Editing a minibinder against heat shock protein 15

Our target is heat shock protein 15: MKNNMDAKNQGLAKIRLDKWLWAARFYRTRTLAKQAIESGRVHYGGSRVKTSKEISVGDELTIRQGSATAMTEKTVLVEALTAQRGNATAAEVLYSETKESEERRAYYAEQRKLANLARPDNKPNKKERRDLQRFKSSQD

Our first template is this minibinder: NSEKYMKRFLELLRKYIPEMIKMILEDPENEDMTFEDFIQLVELMMDKAALELKEEIEEAEENQ

The predicted pose of the binder on its target:
């Protein structure tokens, strides 16, 4: 026998993006989620959208989080919809990060590390200089 | 050119300050806003103004 919560969730074909972001725990409140969409921190299929945008399972979202000095970007696939904000475990089943997104974040972290070594006021050792050569060659 | 853009940014940001004050002080849905939430909201408002300025600059350059 299913409870009322399951019956409500079984009927969702789409949901507002701001509500889903809140339910998935990307933002603690719907106010913050709405403002994040308006601020260009959330893209749908690579484009900005209005806070009234509705999404469905299978949609792709790119979400930027953090401060100006520690911004991260994730691309996620919507795996499930819910009108309720559960705990962190319940939120994890609502989306999955794409493999390309995980790889992109690792790539930029490595490039940022190597770019810091290339700054004029750094004095790289022999190993770091060899790493810089490979980095510079791969940019050609 | 940078002084022009900084003044425009501040004008855009000033437009959002009354809205933010209303969200924080007058909206009962935000009664339990933490200081961390407030800081995040401030950062989002700054991003919003910066995005609007960027779009104005890009539009002006396209219309030259």
């Amino acid at each position: 026998m299913k409870n009322n919560m399951d019956a409500k969730n079984q009927g969702l074909a789409k949901i507002r993006l701001d509500k889903w972001l809140w339910a998935a725990r990307f933002y603690r409140t719907r106010t913050l989620a709405k403002q994040a969409i308006e601020s260009g921190r959330v893209h749908y299929g690579g484009s900005r959208v209005k806070t009234s945008k509705e999404i469905s399972v299978g949609d792709e979202l790119t979400i930027r989080q953090g401060s100006a000095t520690a911004m991260t970007e994730k691309t996620v696939l919507v795996e499930a919809l819910t009108a309720q904000r559960g705990n962190a475990t319940a939120a994890e089943v609502l989306y999955s990060e794409t493999k390309e997104s995980e790889e992109r974040r690792a790539y930029y972290a490595e490039q940022r590390k190597l770019a810091n070594l290339a700054r004029p006021d750094n004095k790289p050792n022999k190993k770091e200089r060899r790493d810089l050569q490979r980095f510079k060659s791969s940019q050609d | 050119n940078s002084e022009k853009y900084m003044k425009r940014f501040l004008e855009l940001l000033r437009k959002y300050i009354p809205e933010m004050i209303k969200m924080i002080l007058e909206d009962p849905e935000n009664e339990d806003m933490t200081f961390e939430d407030f800081i995040q909201l401030v950062e989002l408002m700054m991003d919003k103004a910066a995005l609007e300025l960027k779009e104005e600059i890009e539009e002006a350059e396209e219309n030259q």

Every structure and every effect on binding that I describe is computed, and none has been measured.

Mutant 1. We begin with two edits to the binder, T34Q and Q40Y, and there is reason to expect that they make binding weaker. In the binder's second helix, Gln40 rests against target Leu32, whereas the tyrosine lies against target Tyr27 and hydrogen-bonds to target Arg41. Loop position 34 only grazes target Arg28 with either side chain, but nearby binder Asp32 loses its salt bridge and backbone hydrogen bond to that arginine. That loss may outweigh the new contacts, though I cannot assign it to either edit.

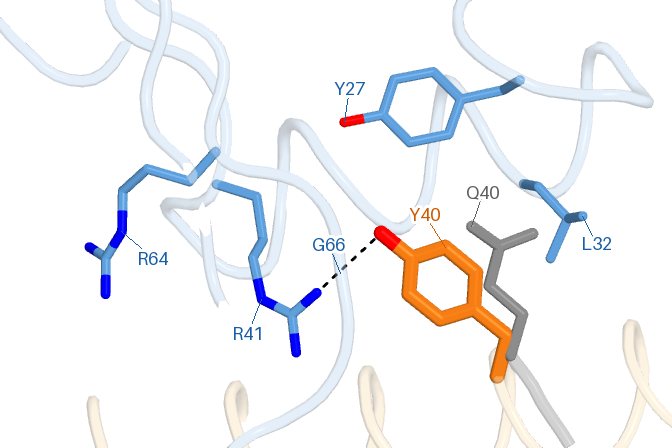
Q40Y, with the old side chain in gray, the new one in orange, and target Tyr27, Leu32, Arg41, Arg64 and Gly66 in blue. The close-ups each come from a single predicted structure, whose polar contacts are dashed; some don't hold up in repeat predictions, and the text doesn't count them.

Mutant 2. Next comes D47E, in the second helix, and my guess is that it strengthens binding. Aspartate and glutamate both form a salt bridge with target Arg41, so the charge pairing is the same. The extra methylene may let the acid reach the arginine with less strain. Binder Lys48 gives up a hydrogen bond to target Gln35, yet the mutant comes out ahead and becomes our template.

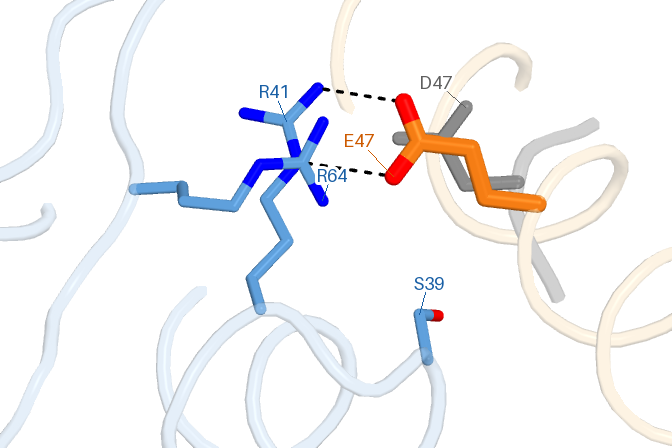
D47E with target Ser39, Arg41 and Arg64.

Mutant 3. If we make L44I and L51K, the template is predicted to remain by far the better binder. Binder Leu44 nestles against target Gln35, Ala36 and Arg41, while Leu51, two turns along the same helix, leans on target Arg48. The mutant cannot be placed reliably on the target, so I have no new contacts to describe. Isoleucine branches closer to the backbone and may fit poorly, and lysine brings positive charge toward an arginine. Either could contribute.

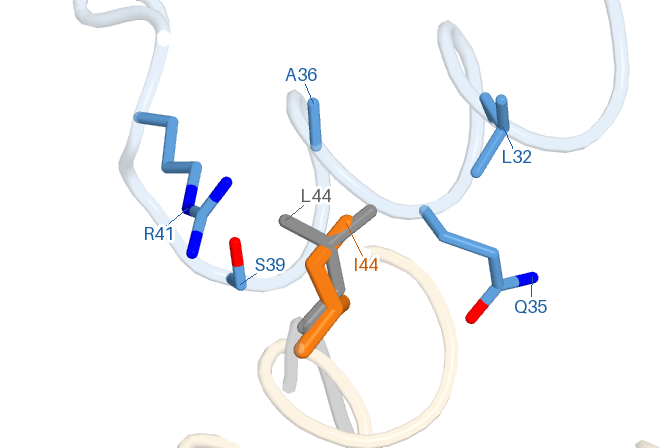
L44I with target Leu32, Gln35, Ala36, Ser39 and Arg41.

Mutant 4. Now take Q40E alone, which we have reason to expect weakens binding. Glutamate is nearly the same shape as glutamine, and it touches target Leu32 just as glutamine does. A charge beside a hydrophobic side chain may carry a cost, but the contacts themselves do not explain the result. We keep the glutamine.

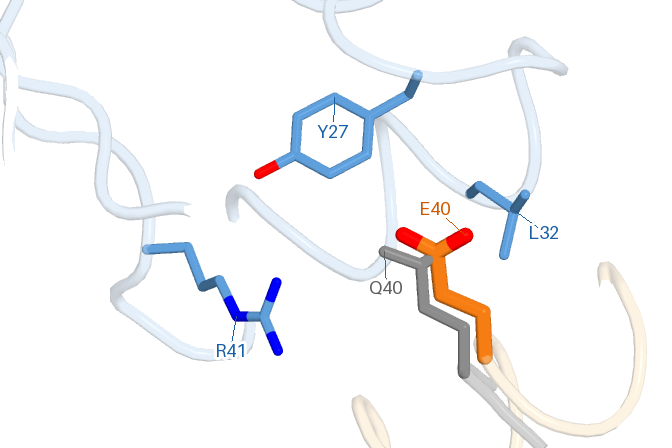
Q40E with target Tyr27, Leu32 and Arg41.

Mutant 5. For E43R with M45G, both in the second helix, my guess is that binding weakens greatly. In the template, Glu43 forms a salt bridge with target Arg41, and binder Met45 has no lasting contact with the target. No dependable arrangement of the complex emerges for the mutant. Reversing the charge plausibly turns attraction into repulsion, and glycine tends to loosen a helix, but this pair cannot separate the two effects.

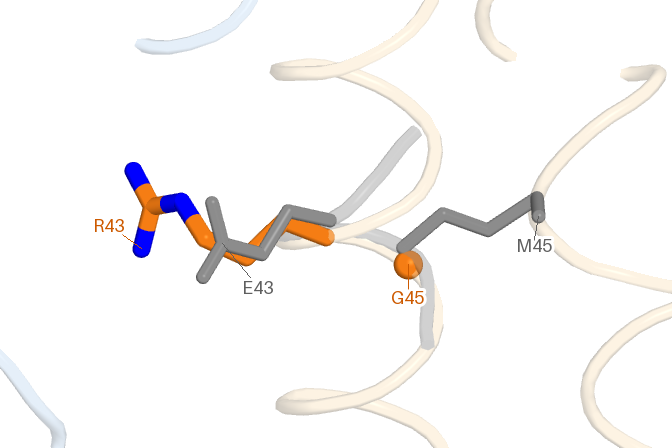
E43R and M45G, with the old binder laid over the new pose and no target residue near enough to draw.

Mutant 6. Should D37Y and L44Q go ahead, we can expect the template to bind much better than the mutant. Binder Asp37, early in the second helix, lies against target Arg28 and Leu32 and pairs its charge with the arginine. Tyrosine removes that charge, while glutamine puts a polar amide where binder Leu44 meets target Ala36. Both are plausible costs, although the mutant's position on the target is too uncertain to check them.

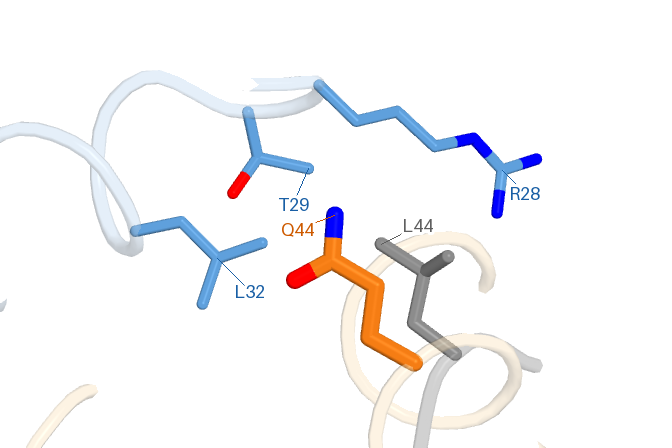
L44Q, with the old binder laid over the new pose, beside target Arg28, Thr29 and Leu32.

Mutant 7. The same positions now receive D37N and L44Y, and there is reason to expect far weaker binding. Again the complex has no trustworthy geometry. Asparagine keeps the shape of aspartate without its charge, and tyrosine may be too large for the leucine's place. Each replacement of binder Leu44 so far accompanies a large setback, but always with another edit, so its importance is an inference.

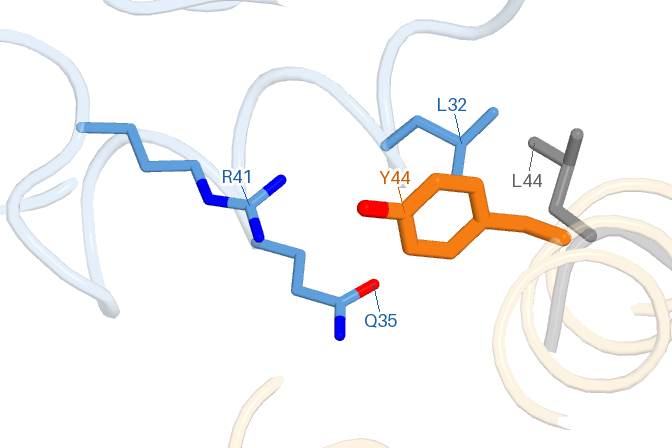
L44Y, with the old binder laid over the new pose, beside target Leu32, Gln35 and Arg41.

Mutant 8. Here we have E47H and K48H, and my prediction is that they weaken binding sharply. The template matches charges at this spot: its Glu47 pairs with target Arg41, and its Lys48 with target Glu38. The histidines still reach the target, with binder His47 hydrogen-bonding to the backbone of target Ser39, and binder His48 to that of target Glu38. Both salt bridges are gone, however, which suggests that hydrogen bonds from mostly neutral rings are a poor substitute.

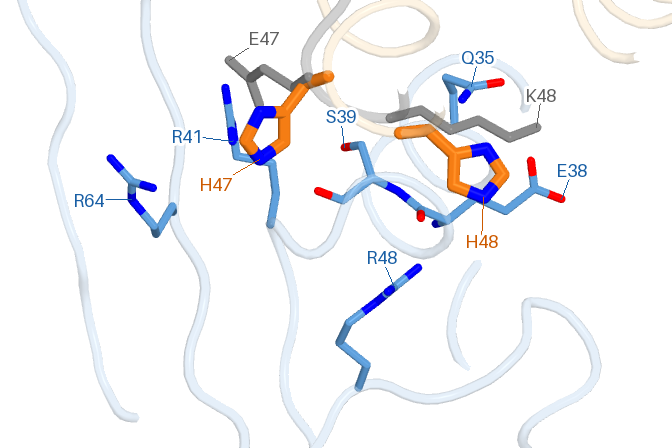
E47H and K48H with target Gln35, Glu38, Ser39, Arg41, Arg48 and Arg64.

Mutant 9. If D37W goes in by itself, the template is expected to be the far better binder. A small acid that pairs with target Arg28 and touches target Leu32 gives way to a bulky, neutral ring, and the mutant finds no convincing seat on the target. This time we can attribute the effect to binder position 37, though lost charge and added bulk both remain possible causes.

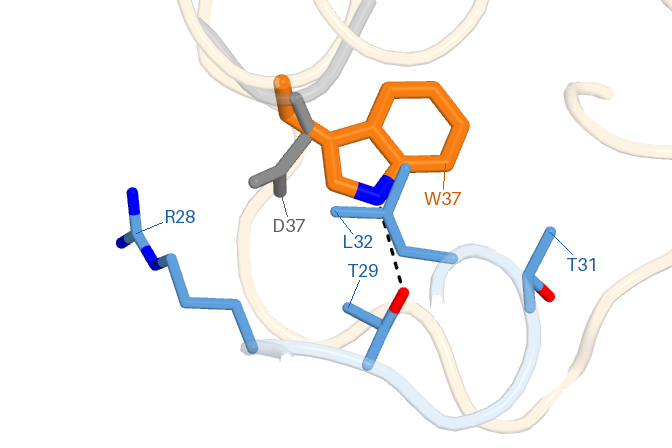
D37W with target Arg28, Thr29, Thr31 and Leu32.

Mutant 10. We move to the first helix for R14K, where there is reason to expect binding that is neither stronger nor weaker. Neither side chain is in steady contact with the target, and the positive charge is preserved, so the interface presumably feels little difference. The template keeps its arginine.

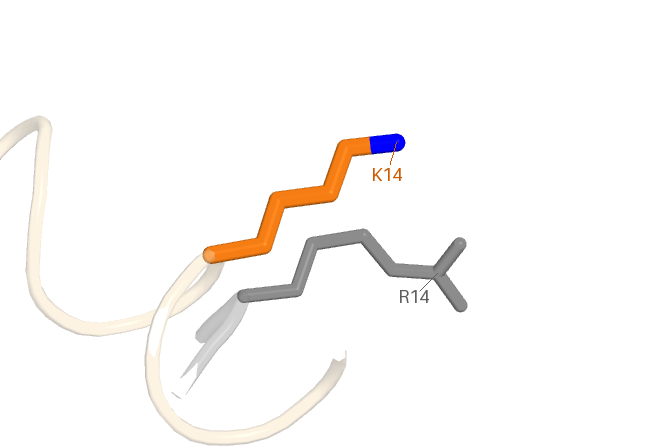
R14K, with no target residue close enough to appear.

Mutant 11. Consider I24V together with E55D, which I would guess strengthens binding. Position 24, in the binder's first helix, has no regular target partner before or after. At position 55, the shorter acid keeps the salt bridge to target Arg48. Elsewhere, binder Lys48 regains its hydrogen bond to target Gln35, and binder Leu44 loses a backbone hydrogen bond with target Ser39. These shifts do not clearly explain the gain or single out an edit, and both edits pass into the template.

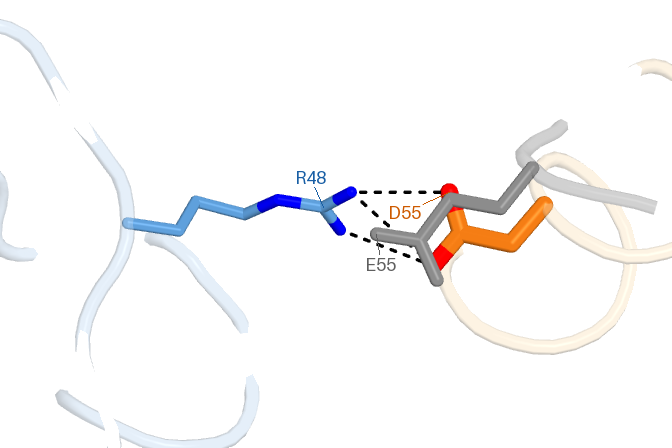
E55D with target Arg48.

Mutant 12. If L51K goes ahead alone, the prediction leaves the template as much the better binder. Its Leu51 lies against target Ser39 and Arg48. Lysine still touches that arginine, but it sets one positive charge beside another, and binder Asp55 loses its salt bridge there. I infer that this patch suits a neutral side chain along the arginine, leaving the acid free to meet its charged tip.

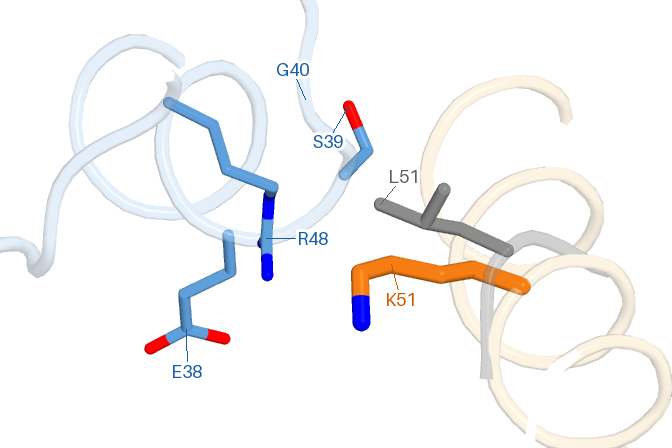
L51K with target Glu38, Ser39, Gly40 and Arg48.

Mutant 13. Q40E returns, now with A60E, and there is reason to expect about the same binding. Binder position 40 keeps its contact with target Leu32, and position 60, late in the second helix, makes no steady contact either way. Recall that Q40E alone fared worse on an earlier template. The changed background or A60E could account for the difference, but the contacts do not tell us. Neither edit is kept.

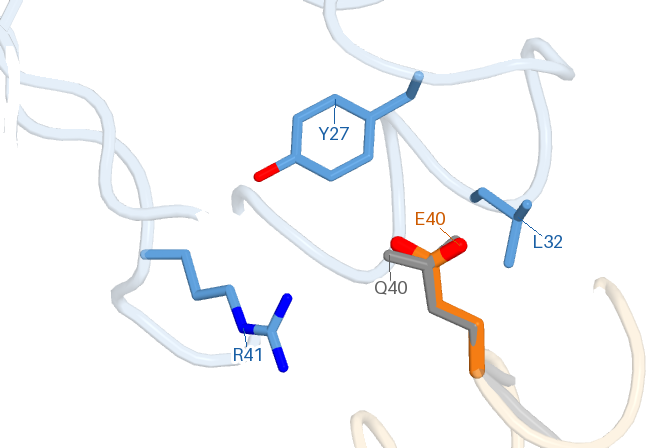
Q40E beside target Tyr27, Leu32 and Arg41.

Mutant 14. With E36A and M45K, my guess is that binding is essentially unchanged. Binder position 36 stays clear of the interface. In the current template, Met45 rests on target Gln35; the lysine hydrogen-bonds to it instead, while binder Lys48 loses its own hydrogen bond to it. Binder Leu44 also recovers its backbone bond with target Ser39. The glutamine seems largely to trade one partner for another, and our template stays as it is.

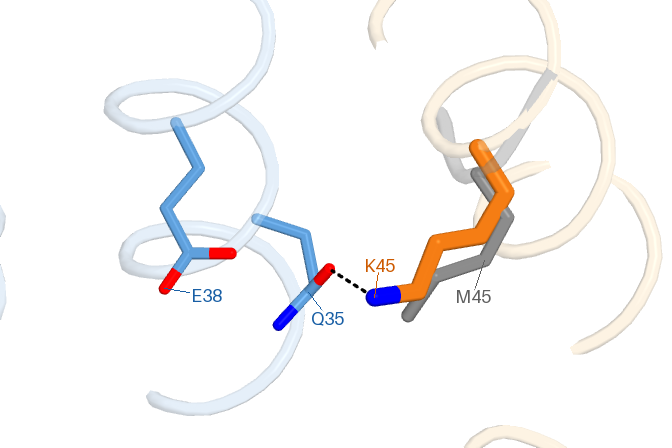
M45K with target Gln35 and Glu38.

Mutant 15. If we combine P18K with E36A, the template is predicted to be outperformed. Neither position holds a steady contact with the target, and the only gain at the interface is binder Leu41 settling against target Leu32. The explanation may lie in the fold, since proline interrupts the hydrogen bonding of the first helix, whereas lysine and alanine both suit helices. E36A also appeared in a neutral pair, which makes it tempting to credit P18K, but neither is tested alone. We carry both forward.

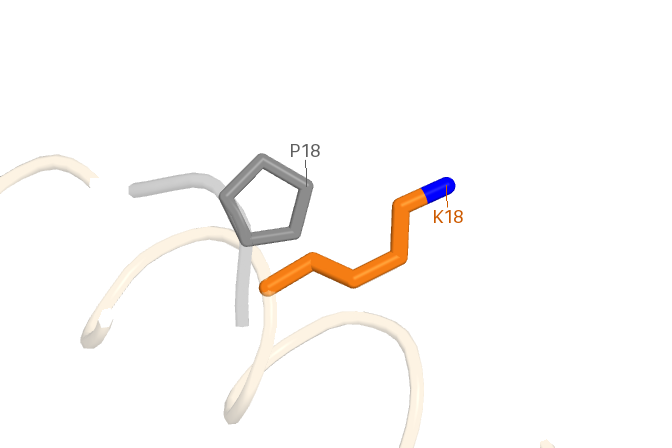
P18K, with no target residue within drawing distance.

Mutant 16. Our next edits are L41M and K48S, and there is reason to expect that they make binding much weaker. Methionine keeps the leucine's contacts with target Leu32 and Gln35 and adds target Thr31. Serine hydrogen-bonds to target Gln35 and the backbone of target Ser39, but the salt bridge to target Glu38 disappears. That glutamate now hydrogen-bonds with binder Tyr16 and has the like charge of binder Glu19 close by, while binder Met23 and Leu51 lose some packing. The poorer charge match may be the main cost, though methionine could share the blame.

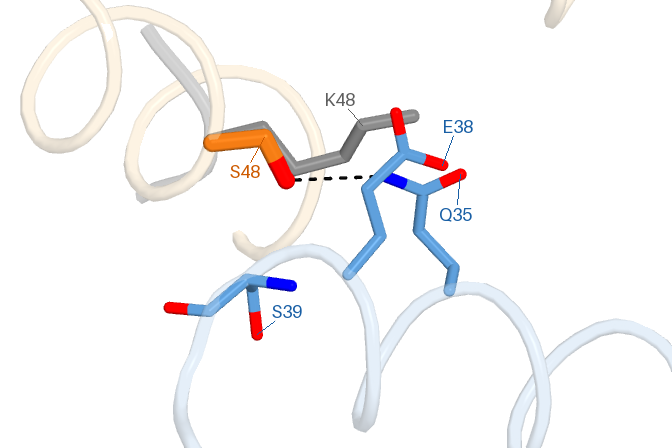
K48S with target Gln35, Glu38 and Ser39.

Mutant 17. Take L25Q in the first helix and I39M in the second, and my guess is that binding weakens. Neither position engages the target steadily, before or after, so the contacts offer no explanation. Perhaps the original hydrophobic side chains help support the binder's fold. We keep the template.

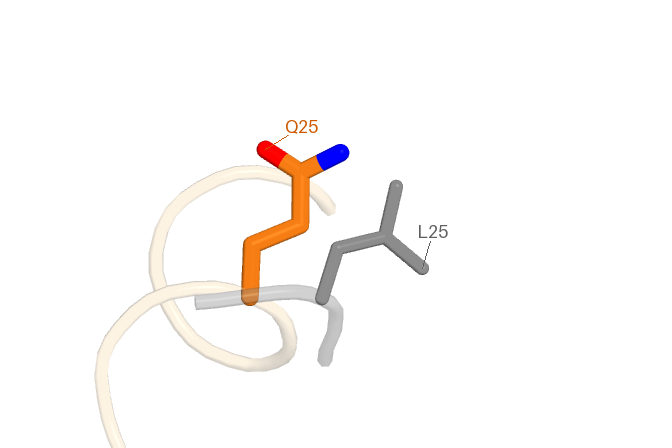
L25Q, with no target residue near enough to show.

The best design therefore carries P18K, I24V, E36A, D47E and E55D. It is predicted to bind far better than the starting minibinder, and its interface is modelled with confidence.

Here is its sequence: NSEKYMKRFLELLRKYIKEMIKMVLEDPENEDMTFADFIQLVELMMEKAALELKDEIEEAEENQ

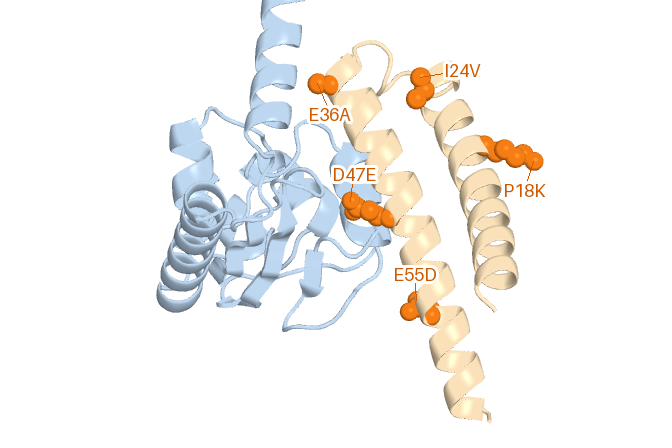
The whole final complex, with the target in pale blue, the binder in pale orange, and side chains that differ from the start as orange spheres.

So what does this target want? The predictions favor a helix that answers each of its interface charges in turn. On the binder, that means Asp37 for target Arg28, Glu43 and Glu47 for target Arg41, Lys48 for target Glu38, and an acid at position 55 for target Arg48. At position 47, glutamate is favored over aspartate.

Between those charges, the favored design keeps its leucines: binder Leu41 on target Leu32 and Gln35, binder Leu44 on target Gln35, Ala36 and Arg41, and binder Leu51 on target Ser39 and Arg48. Neutral Gln40 remains the binder's safest choice beside target Leu32, while position 45 appears to accept methionine or lysine. From the binder's loop, Asn30 and Asp32 add hydrogen bonds to target Thr31 and Arg28, although neither is tested by an edit.

The predictions argue against a bulky neutral residue at binder position 37 and a positive charge at position 51. On the evidence of paired edits, they also discourage replacing Leu44, trading salt bridges for hydrogen bonds, and putting glycine in the binding helix. Away from the interface, they tentatively favor keeping the binder's Leu25 and Ile39 and choosing residues that support its helices.